This lesson concerns a nanobody and its target, a KTSC domain-containing protein from Sphingopyxis.

Target sequence: MIDHVAYDEAASVLSISFRGTGRYLYHGVPRAIYDGLCAADSLGAYFNAHIKDHFRCERNPARRRFGPGA

Starting nanobody sequence: QVQLQESGGGLVQPGGSLRLSCAASGSVSSIVLMGWYRQPPGKQREWVATINIDGIPKYADSVKGRFAISRDNAKNTVYLQMNDLKPEDTAVYYCNAILQYGQSWGQGTQVTVSS

Computed backbone of the complex, before any changes:
């Protein structure tokens, strides 16, 4: 279940927060993929088809930092 | 700009096989993800398979185990091997390339699975 989505266009990094499992960063993600995710009828289905296992992924420990958008 | 050209469609019996090809030309170094979509008669276009630049594939549940997507980077070509074809696989199959900004679609190739 996707809780929150954010995109850094300059860095081509897509941030996805999953309920219960945490926040993940996907690298090298084109803007067209982010736009498609935001327009999708099902975020989970779109993620599985176009994002999961297609882009380098890392867990973002920034969830534990103070500040806006942490 | 990227141009996509599909080929390999046709008429085939149930249980048969076809291999679709999608040749990309133009600014091909900007391609991030390629895939196949299909539009059955009277229905909306639906996702079939995608493959990233590292060659990692993903499939819709309806085609898993029967279809295989692959790519030949030297030819800038993506293939869809379709085995054990069923009447419900009848559709116009479209190739898609996702770029850093925007995407490109092919013209489509008809696949008809009929007795």
């Amino acid at each position: 279940m996707i809780d929150h989505v954010a995109y850094d266009e300059a860095a081509s990094v897509l941030s996805i927060s999953f309920r219960g499992t945490g926040r993940y960063l996907y690298h090298g993600v084109p803007r067209a993929i982010y736009d498609g995710l935001c327009a999708a009828d099902s975020l989970g289905a779109y993620f599985n088809a176009h994002i999961k296992d297609h882009f380098r992924c890392e867990r973002n420990p920034a969830r534990r930092r103070f500040g806006p958008g942490a | 700009q990227v141009q996509l050209q599909e080929s390999g469609g046709g008429l085939v019996q149930p249980g048969g096989s076809l291999r679709l090809s999608c040749a990309a030309s133009g600014s091909v170094s900007s391609i991030v993800l390629m895939g196949w979509y299909r539009q059955p008669p009277g229905k909306q276009r639906e996702w079939v398979a995608t493959i990233n630049i590292d060659g990692i594939p993903k499939y819709a549940d309806s085609v898993k185990g029967r279809f295989a997507i692959s790519r030949d980077n030297a030819k800038n070509t993506v293939y869809l091997q379709m085995n054990d074809l069923k009447p419900e696989d009848t559709a116009v199959y479209y190739c898609n390339a996702i770029l850093q900004y925007g995407q490109s679609w092919g013209q489509g190739t008809q696949v008809t699975v009929s007795s």

Every structure here is a computer model, and every binding outcome is a prediction scored from those modelled interfaces, not a measurement. Residues are numbered sequentially along each chain, not by an antibody scheme.

### Candidate 1: isoleucine 56 to serine

Q: Binder Ile56 sits in the second CDR loop, where its backbone hydrogen-bonds to target His54. If the starting design acquires the mutation isoleucine 56 to serine, which direction would binding move?

A: Downward, most likely: the variant is predicted to bind worse, so the starting design remains the working design. The model gives no dependable placement for Ser56, so its contacts can't be read. One possible reason is that serine is smaller and more polar, giving up isoleucine's greasy bulk beside the target.

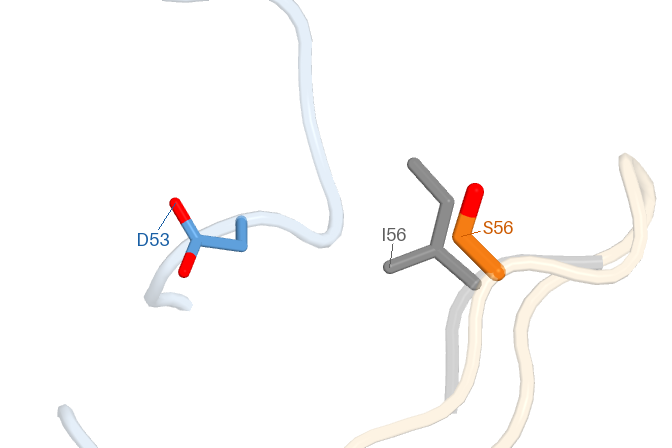
Isoleucine 56 to serine, with the old side chain in gray, the new one in orange and target Asp53 in blue. The close-ups each come from a single predicted structure, whose polar contacts are dashed; the text follows the consensus of the predictions, so the two can differ.

### Candidate 2: threonine 50 to asparagine

Q: Binder Thr50, also in the second CDR loop, hydrogen-bonds through its side chain to the backbone of target Ala49 and to target His54. What does threonine 50 to asparagine do to the interaction with the target?

A: It tightens the interaction, and the predicted gain is large. Asn50 joins the working design. It keeps both hydrogen bonds and also rests against His54. A likely reason is that the amide is polar enough to preserve the bonds and slightly larger than threonine's side chain, so it can offer more contact.

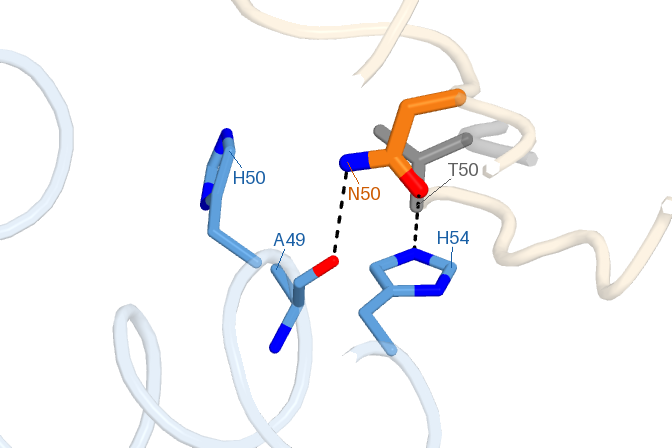
Threonine 50 to asparagine, beside target Ala49, His50 and His54.

### Candidate 3: asparagine 52 to glutamine, with isoleucine 98 to leucine

Q: Binder Asn52 hydrogen-bonds to both the backbone and the side chain of target His54 and lies against that residue. Binder Ile98, in the third CDR loop, nestles against target Pro30 and Ile33. Would a variant with asparagine 52 to glutamine and isoleucine 98 to leucine outcompete the working design?

A: No, plausibly it would lose, and by a wide predicted margin. Both mutations are dropped. The model finds no reliable pose for the pair, so neither new side chain can be followed. Glutamine keeps the amide but is longer, which may upset a close polar fit at His54. Leucine could share the blame, since the two were never separated.

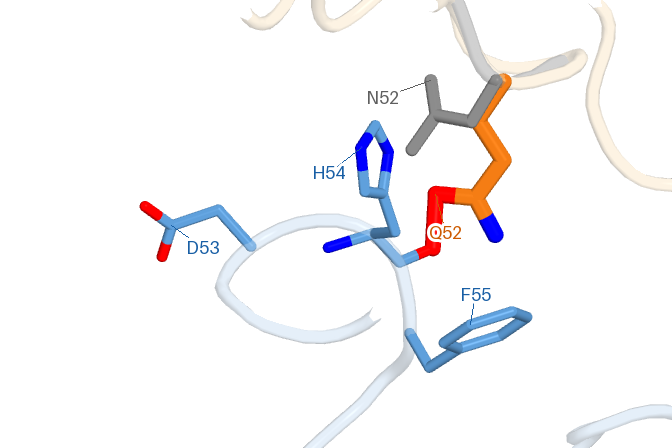
Asparagine 52 to glutamine, beside target Asp53, His54 and Phe55.

### Candidate 4: serine 30 to arginine, with asparagine 50 to threonine

Q: Binder Ser30, in the first CDR loop, has no steady contact with the target. Binder Asn50 hydrogen-bonds to the Ala49 backbone and to His54, and packs against His54. Could serine 30 to arginine plus asparagine 50 to threonine give the binder a tighter hold?

A: No, a much looser hold is predicted, and the working design keeps Ser30 and Asn50. Arg30 still finds no steady partner, while Thr50 makes the same listed contacts as Asn50. The differences lie nearby: binder Asn52 loses its bond to the His54 side chain, and binder Lys58 loses its bond to the Asn48 backbone. Those lost polar contacts may explain part of the drop, but the pair can't say which mutation causes it.

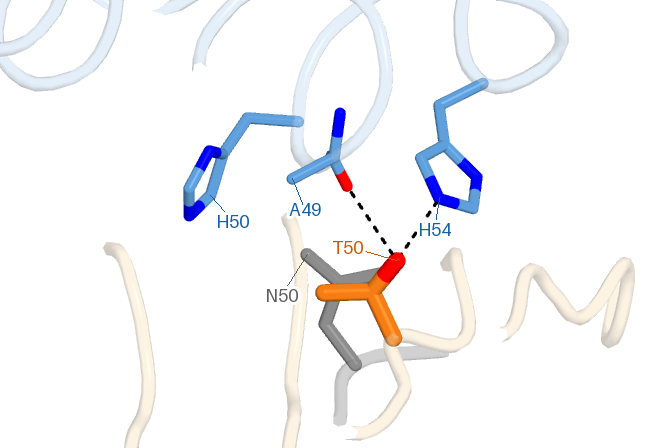
Asparagine 50 to threonine, beside target Ala49, His50 and His54.

### Candidate 5: lysine 58 to arginine, with leucine 99 to phenylalanine

Q: Binder Lys58, in the second CDR loop, forms a salt bridge with target Asp53, hydrogen-bonds to the Asn48 backbone, and packs on Asp53 and His54. Binder Leu99, in the third, only grazes Pro30. In the computational model, do lysine 58 to arginine and leucine 99 to phenylalanine tighten or loosen the complex?

A: Neither; the predicted binding is about the same, and the working design is unchanged. Arg58 retains the salt bridge and hydrogen bond, and also touches target Lys52, a neighbor of like charge. Phe99 makes only glancing contact with Pro30 and Ala32. The likely reason for the flat result is that arginine preserves the positive charge facing Asp53.

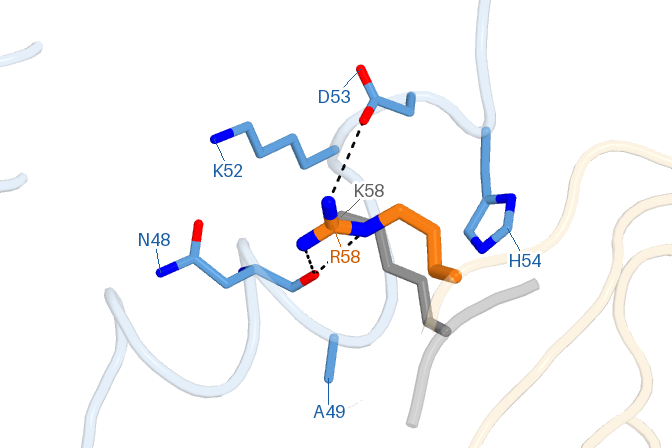
Lysine 58 to arginine, beside target Asn48, Ala49, Lys52, Asp53 and His54.

### Candidate 6: valine 32 to lysine, with lysine 58 to tryptophan

Q: Binder Val32, in the first CDR loop, sits against target Pro30 and Phe55. Lys58 still holds its salt bridge with Asp53 and its bond to the Asn48 backbone. Suppose the working design acquires valine 32 to lysine and lysine 58 to tryptophan: which way would binding move?

A: Downward, most likely, and far. Neither mutation is kept. No trustworthy pose emerges, so the new contacts are unknown. Chemically, the pair puts a charge where a greasy side chain met Pro30 and Phe55, and removes the charge that met Asp53. Either change could hurt; this candidate doesn't tell them apart.

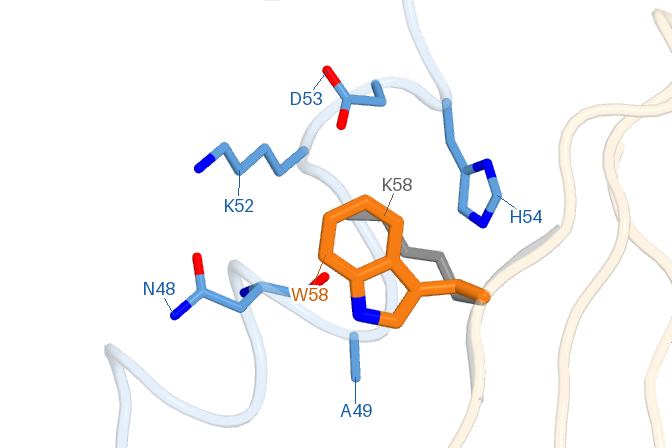
Lysine 58 to tryptophan, with the variant laid onto the earlier design's pose beside target Asn48, Ala49, Lys52, Asp53 and His54.

### Candidate 7: proline 57 to threonine, with glutamine 100 to leucine

Q: Binder Pro57, in the second CDR loop, lightly brushes His54. Binder Gln100, in the third, hydrogen-bonds to target Ser12. What do proline 57 to threonine and glutamine 100 to leucine do to the interaction?

A: They tighten it, by a plain predicted margin, and both enter the working design. Thr57 has no steady contact. Leu100 gives up the Ser12 bond for light touches along Ser12, Gly28, Val29, Pro30 and Arg31. A greasy side chain may suit the Val29 and Pro30 stretch better than a polar one, though the gain belongs to the pair.

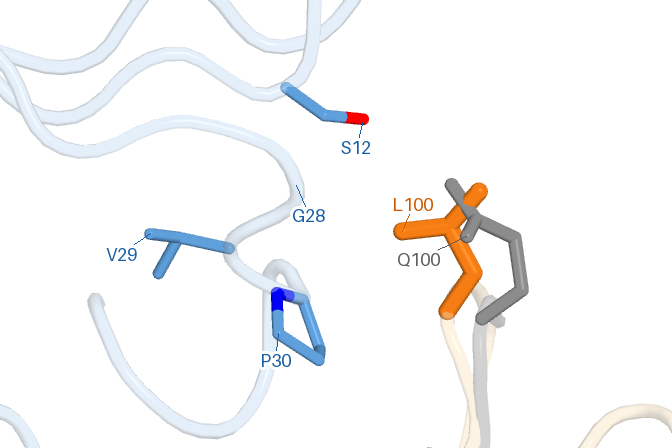
Glutamine 100 to leucine, beside target Ser12, Gly28, Val29 and Pro30.

### Candidate 8: tyrosine 101 to arginine

Q: Binder Tyr101, in the third CDR loop, makes only marginal contact with Ser12. Would the tyrosine 101 to arginine variant outcompete the working design?

A: Plausibly not; the two look evenly matched in the prediction, and Tyr101 stays. Arg101 does gain a salt bridge with target Glu9 and a hydrogen bond to that residue's backbone. The contacts alone don't explain why this brings no predicted benefit. A new bond in a model is no guarantee of a better score.

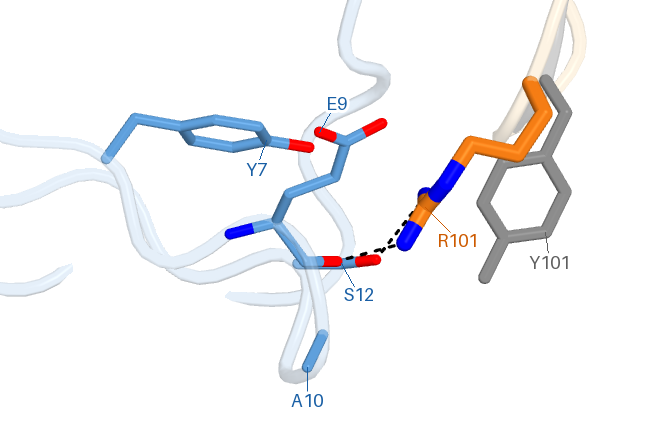
Tyrosine 101 to arginine, beside target Tyr7, Glu9, Ala10 and Ser12.

### Candidate 9: isoleucine 53 to serine

Q: Binder Ile53 belongs to the second CDR loop but has no steady contact with the target. Could isoleucine 53 to serine give the binder a tighter hold?

A: No, the predicted hold stays similar, and Ile53 is retained. Ser53 makes no steady contact either. With nothing gained or lost at the interface, a flat result is the natural expectation.

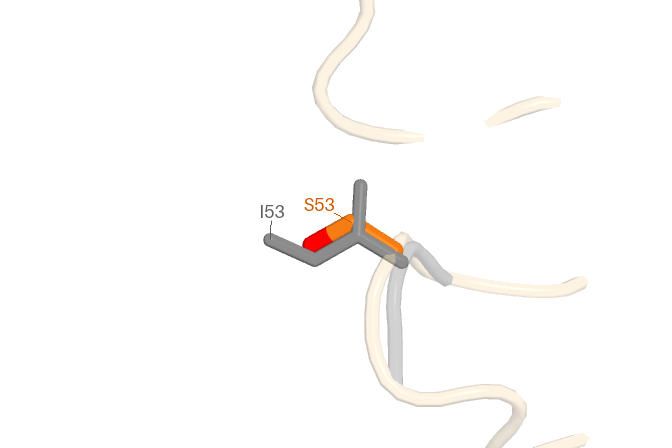
Isoleucine 53 to serine, with no target residue close enough to be drawn.

### Candidate 10: isoleucine 56 to valine

Q: In the current working design, binder Ile56 packs against target Asp53 and His54. Does isoleucine 56 to valine tighten or loosen the modelled complex?

A: Neither; predicted binding is about unchanged, and Ile56 stays. Val56 reaches the same two residues, although binder Lys58 no longer packs on Asp53. Valine is slightly smaller but still greasy, which probably explains why so little changes.

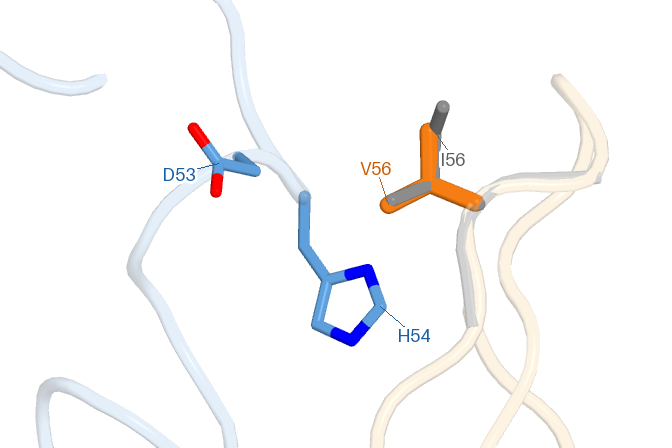
Isoleucine 56 to valine, beside target Asp53 and His54.

### Candidate 11: isoleucine 98 to methionine, with glycine 102 to serine

Q: Binder Ile98 packs on Pro30 and Ile33, while Gly102, further along the third CDR loop, has no steady contact. If the working design acquires isoleucine 98 to methionine and glycine 102 to serine, where would binding go?

A: Upward, most likely, by a plain margin, and both mutations are carried forward. Met98 keeps its two partners and adds target Ala32; Ser102 still touches nothing steadily. Methionine's long, greasy side chain may cover this nonpolar patch more fully. Still, the mutations were tested together, so the credit is shared.

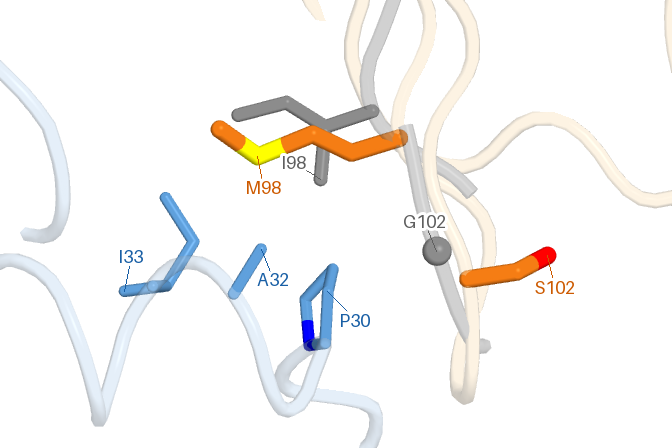
Isoleucine 98 to methionine and glycine 102 to serine, beside target Pro30, Ala32 and Ile33.

### Candidate 12: isoleucine 56 to valine, with lysine 58 to phenylalanine

Q: Ile56 packs on Asp53 and His54. Lys58 now bonds to the backbones of Asn48 and Lys52, packs on Ala49 and His54, and keeps its salt bridge with Asp53. What do isoleucine 56 to valine and lysine 58 to phenylalanine do to the interaction?

A: They loosen it, with a large predicted loss, so both are rejected. Phe58 packs only on Gly28, and Val56 has no steady contact. Phenylalanine can't replace lysine's charge or hydrogen bonds, a likely cause of the loss. Valine 56 alone was neutral in an earlier working design, which points toward position 58 without proving it.

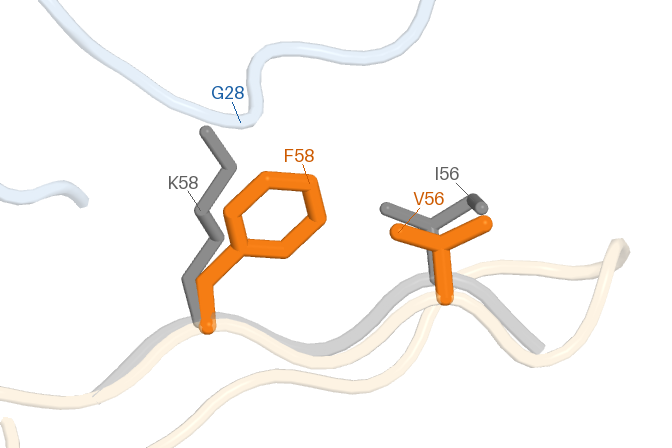
Lysine 58 to phenylalanine and isoleucine 56 to valine, with the old binder laid onto the new pose beside target Gly28.

### Candidate 13: methionine 98 to leucine, with leucine 100 to tyrosine

Q: Met98 packs on Pro30, Ala32 and Ile33. Leu100 packs on Gly28, and its backbone bonds to the backbone of target Arg31. Would a variant with methionine 98 to leucine and leucine 100 to tyrosine beat the working design?

A: No, plausibly it would lose; the prediction is worse, and Met98 and Leu100 remain. Yet Leu98 keeps all three partners, and Tyr100 keeps its contacts while adding Ser12. The contacts don't explain this loss.

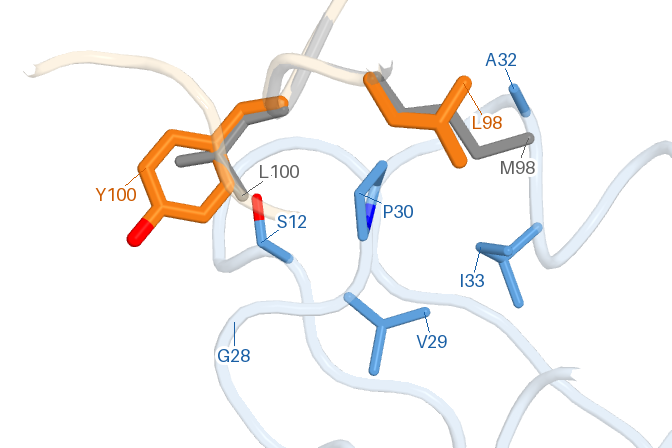
Leucine 100 to tyrosine and methionine 98 to leucine, beside target Ser12, Gly28, Val29, Pro30, Ala32 and Ile33.

### Candidate 14: methionine 98 to isoleucine, with leucine 100 to glutamine

Q: This pair puts back two earlier residues, replacing Met98 on its Pro30, Ala32 and Ile33 patch and Leu100 beside Gly28. Could methionine 98 to isoleucine and leucine 100 to glutamine give a tighter hold?

A: No, a looser hold is predicted, and the working design stands. Ile98 retains only Ile33. Gln100 packs on Pro30, and its backbone bonds to those of Arg31 and Ala32. The reduced greasy contact at position 98 is one plausible reason, but the two mutations aren't separated.

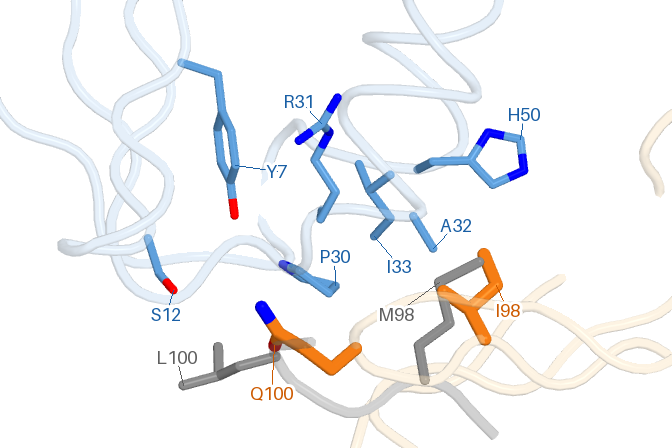
Leucine 100 to glutamine and methionine 98 to isoleucine, beside target Tyr7, Ser12, Pro30, Arg31, Ala32, Ile33 and His50.

### Candidate 15: leucine 100 to glycine, with tyrosine 101 to phenylalanine

Q: Leu100 packs on Gly28 and has its backbone bond to Arg31. Tyr101 now packs on Glu9 and hydrogen-bonds to the Ala10 backbone. Do leucine 100 to glycine and tyrosine 101 to phenylalanine tighten or loosen the modelled complex?

A: They loosen it, by a large predicted margin, and neither is adopted. The model can't place this variant with confidence. Glycine has no side chain to pack, and phenylalanine lacks the hydroxyl that lets tyrosine hydrogen-bond. Either loss could contribute.

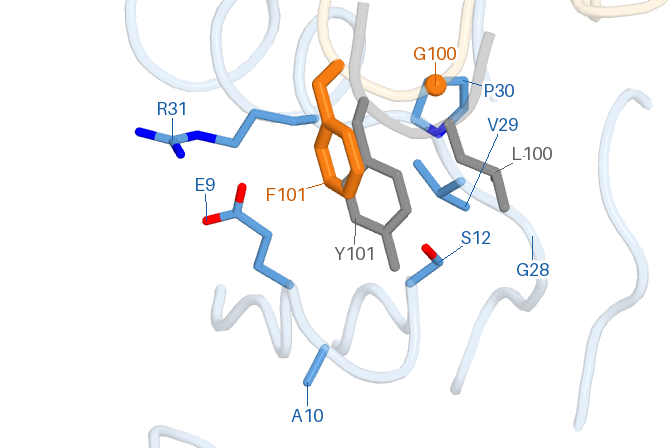
Leucine 100 to glycine and tyrosine 101 to phenylalanine, beside target Glu9, Ala10, Ser12, Gly28, Val29, Pro30 and Arg31.

### Candidate 16: asparagine 50 to leucine, with leucine 100 to methionine

Q: Asn50 bonds to the Ala49 backbone and to His54, and packs on His54. Leu100 has its Gly28 and Arg31 contacts. With asparagine 50 to leucine and leucine 100 to methionine, which direction would binding move?

A: Downward, most likely, and by a lot; the working design is unchanged. Leu50 packs on target His50 but loses both hydrogen bonds. Met100 keeps its contacts and adds Ser12. The likelier culprit is leucine 50, which can't satisfy polar partners, though the pair leaves some doubt.

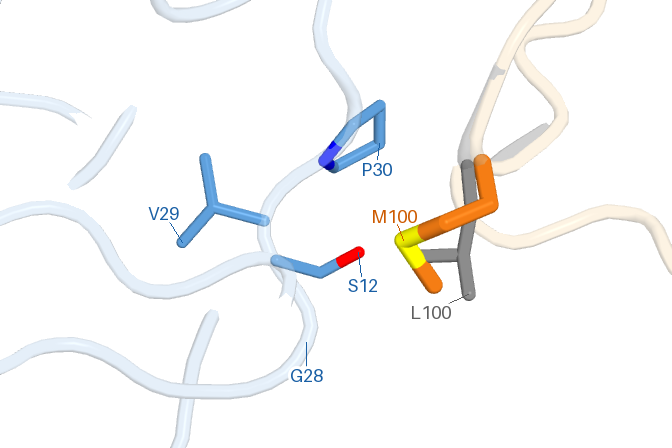
Leucine 100 to methionine, beside target Ser12, Gly28, Val29 and Pro30.

### Candidate 17: isoleucine 56 to leucine, with lysine 58 to tryptophan

Q: Ile56 rests on Asp53 and His54, next to Lys58 with its salt bridge and backbone bonds. What do isoleucine 56 to leucine and lysine 58 to tryptophan do to the interaction?

A: They loosen it, and the predicted drop is large. Both original residues stay. No pose is reliable enough to show new contacts. Losing lysine's positive charge opposite Asp53 is a reasonable explanation, but leucine 56 was not tested alone.

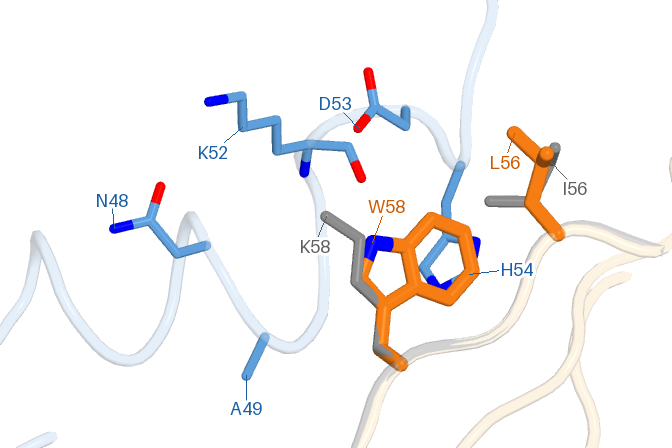
Lysine 58 to tryptophan and isoleucine 56 to leucine, with the variant laid onto the earlier design's pose beside target Asn48, Ala49, Lys52, Asp53 and His54.

### Candidate 18: leucine 100 to isoleucine, with tyrosine 101 to tryptophan

Q: Leu100 packs on Gly28, and Tyr101 packs on Glu9 while bonding to the Ala10 backbone. Would a variant with leucine 100 to isoleucine and tyrosine 101 to tryptophan outcompete the working design?

A: No, plausibly it would lose, by a plain predicted margin, so neither mutation is kept. Ile100 holds its contacts and adds Ser12. Trp101 packs on Glu9 and Arg31 but loses the Ala10 bond, which may cost more than the added packing returns.

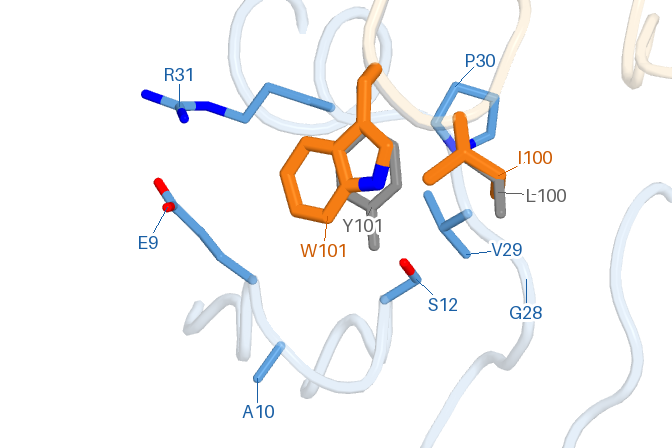
Leucine 100 to isoleucine and tyrosine 101 to tryptophan, beside target Glu9, Ala10, Ser12, Gly28, Val29, Pro30 and Arg31.

### What this target wants from a binder

The best design overall is the working design set at candidate 11. It carries Asn50, Thr57, Met98, Leu100 and Ser102, and is predicted to bind far better than the start.

Final nanobody sequence: QVQLQESGGGLVQPGGSLRLSCAASGSVSSIVLMGWYRQPPGKQREWVANINIDGITKYADSVKGRFAISRDNAKNTVYLQMNDLKPEDTAVYYCNAMLLYSQSWGQGTQVTVSS

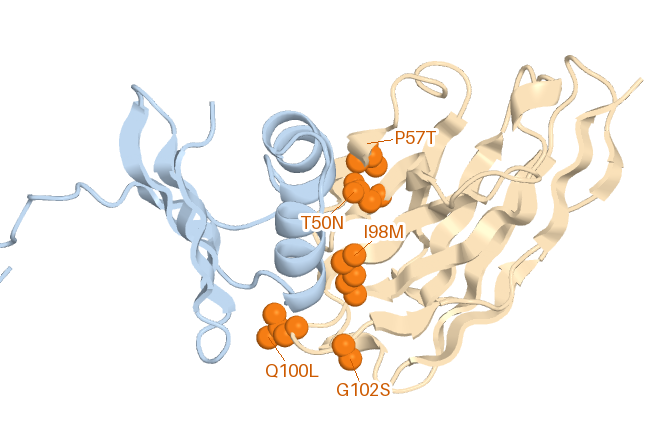
The whole final complex, with the target in pale blue, the binder in pale orange and the side chains that differ from the start as orange spheres.

Around target Asn48 to His54, the predictions favor polar and charged partners. Asparagine at binder position 50 has the clearest support, because its gain over threonine was seen alone; leucine there fell far behind, though in a pair. Position 58 favors a positive charge facing Asp53: arginine held level, while every aromatic replacement came with a large loss, always alongside another mutation. Asn52 is best left alone, though glutamine was tried only in a pair. Position 56 favors a greasy side chain, since valine matched isoleucine and serine did worse.

Around target Gly28 to Ile33, the predictions favor greasy side chains from the third CDR loop. Methionine at 98 and leucine at 100 belong to the best design, and every pair that replaced them scored worse, but no single swap isolates either one. Tyr101 is also worth keeping for its bond to the Ala10 backbone, with the same caution.

What to avoid, on these predictions, is trading Lys58 for an aromatic, putting a greasy residue at 50, or counting contacts as proof. Arginine 101 gained a salt bridge without a predicted benefit, and the leucine 98 and tyrosine 100 pair kept its contacts yet still fell back.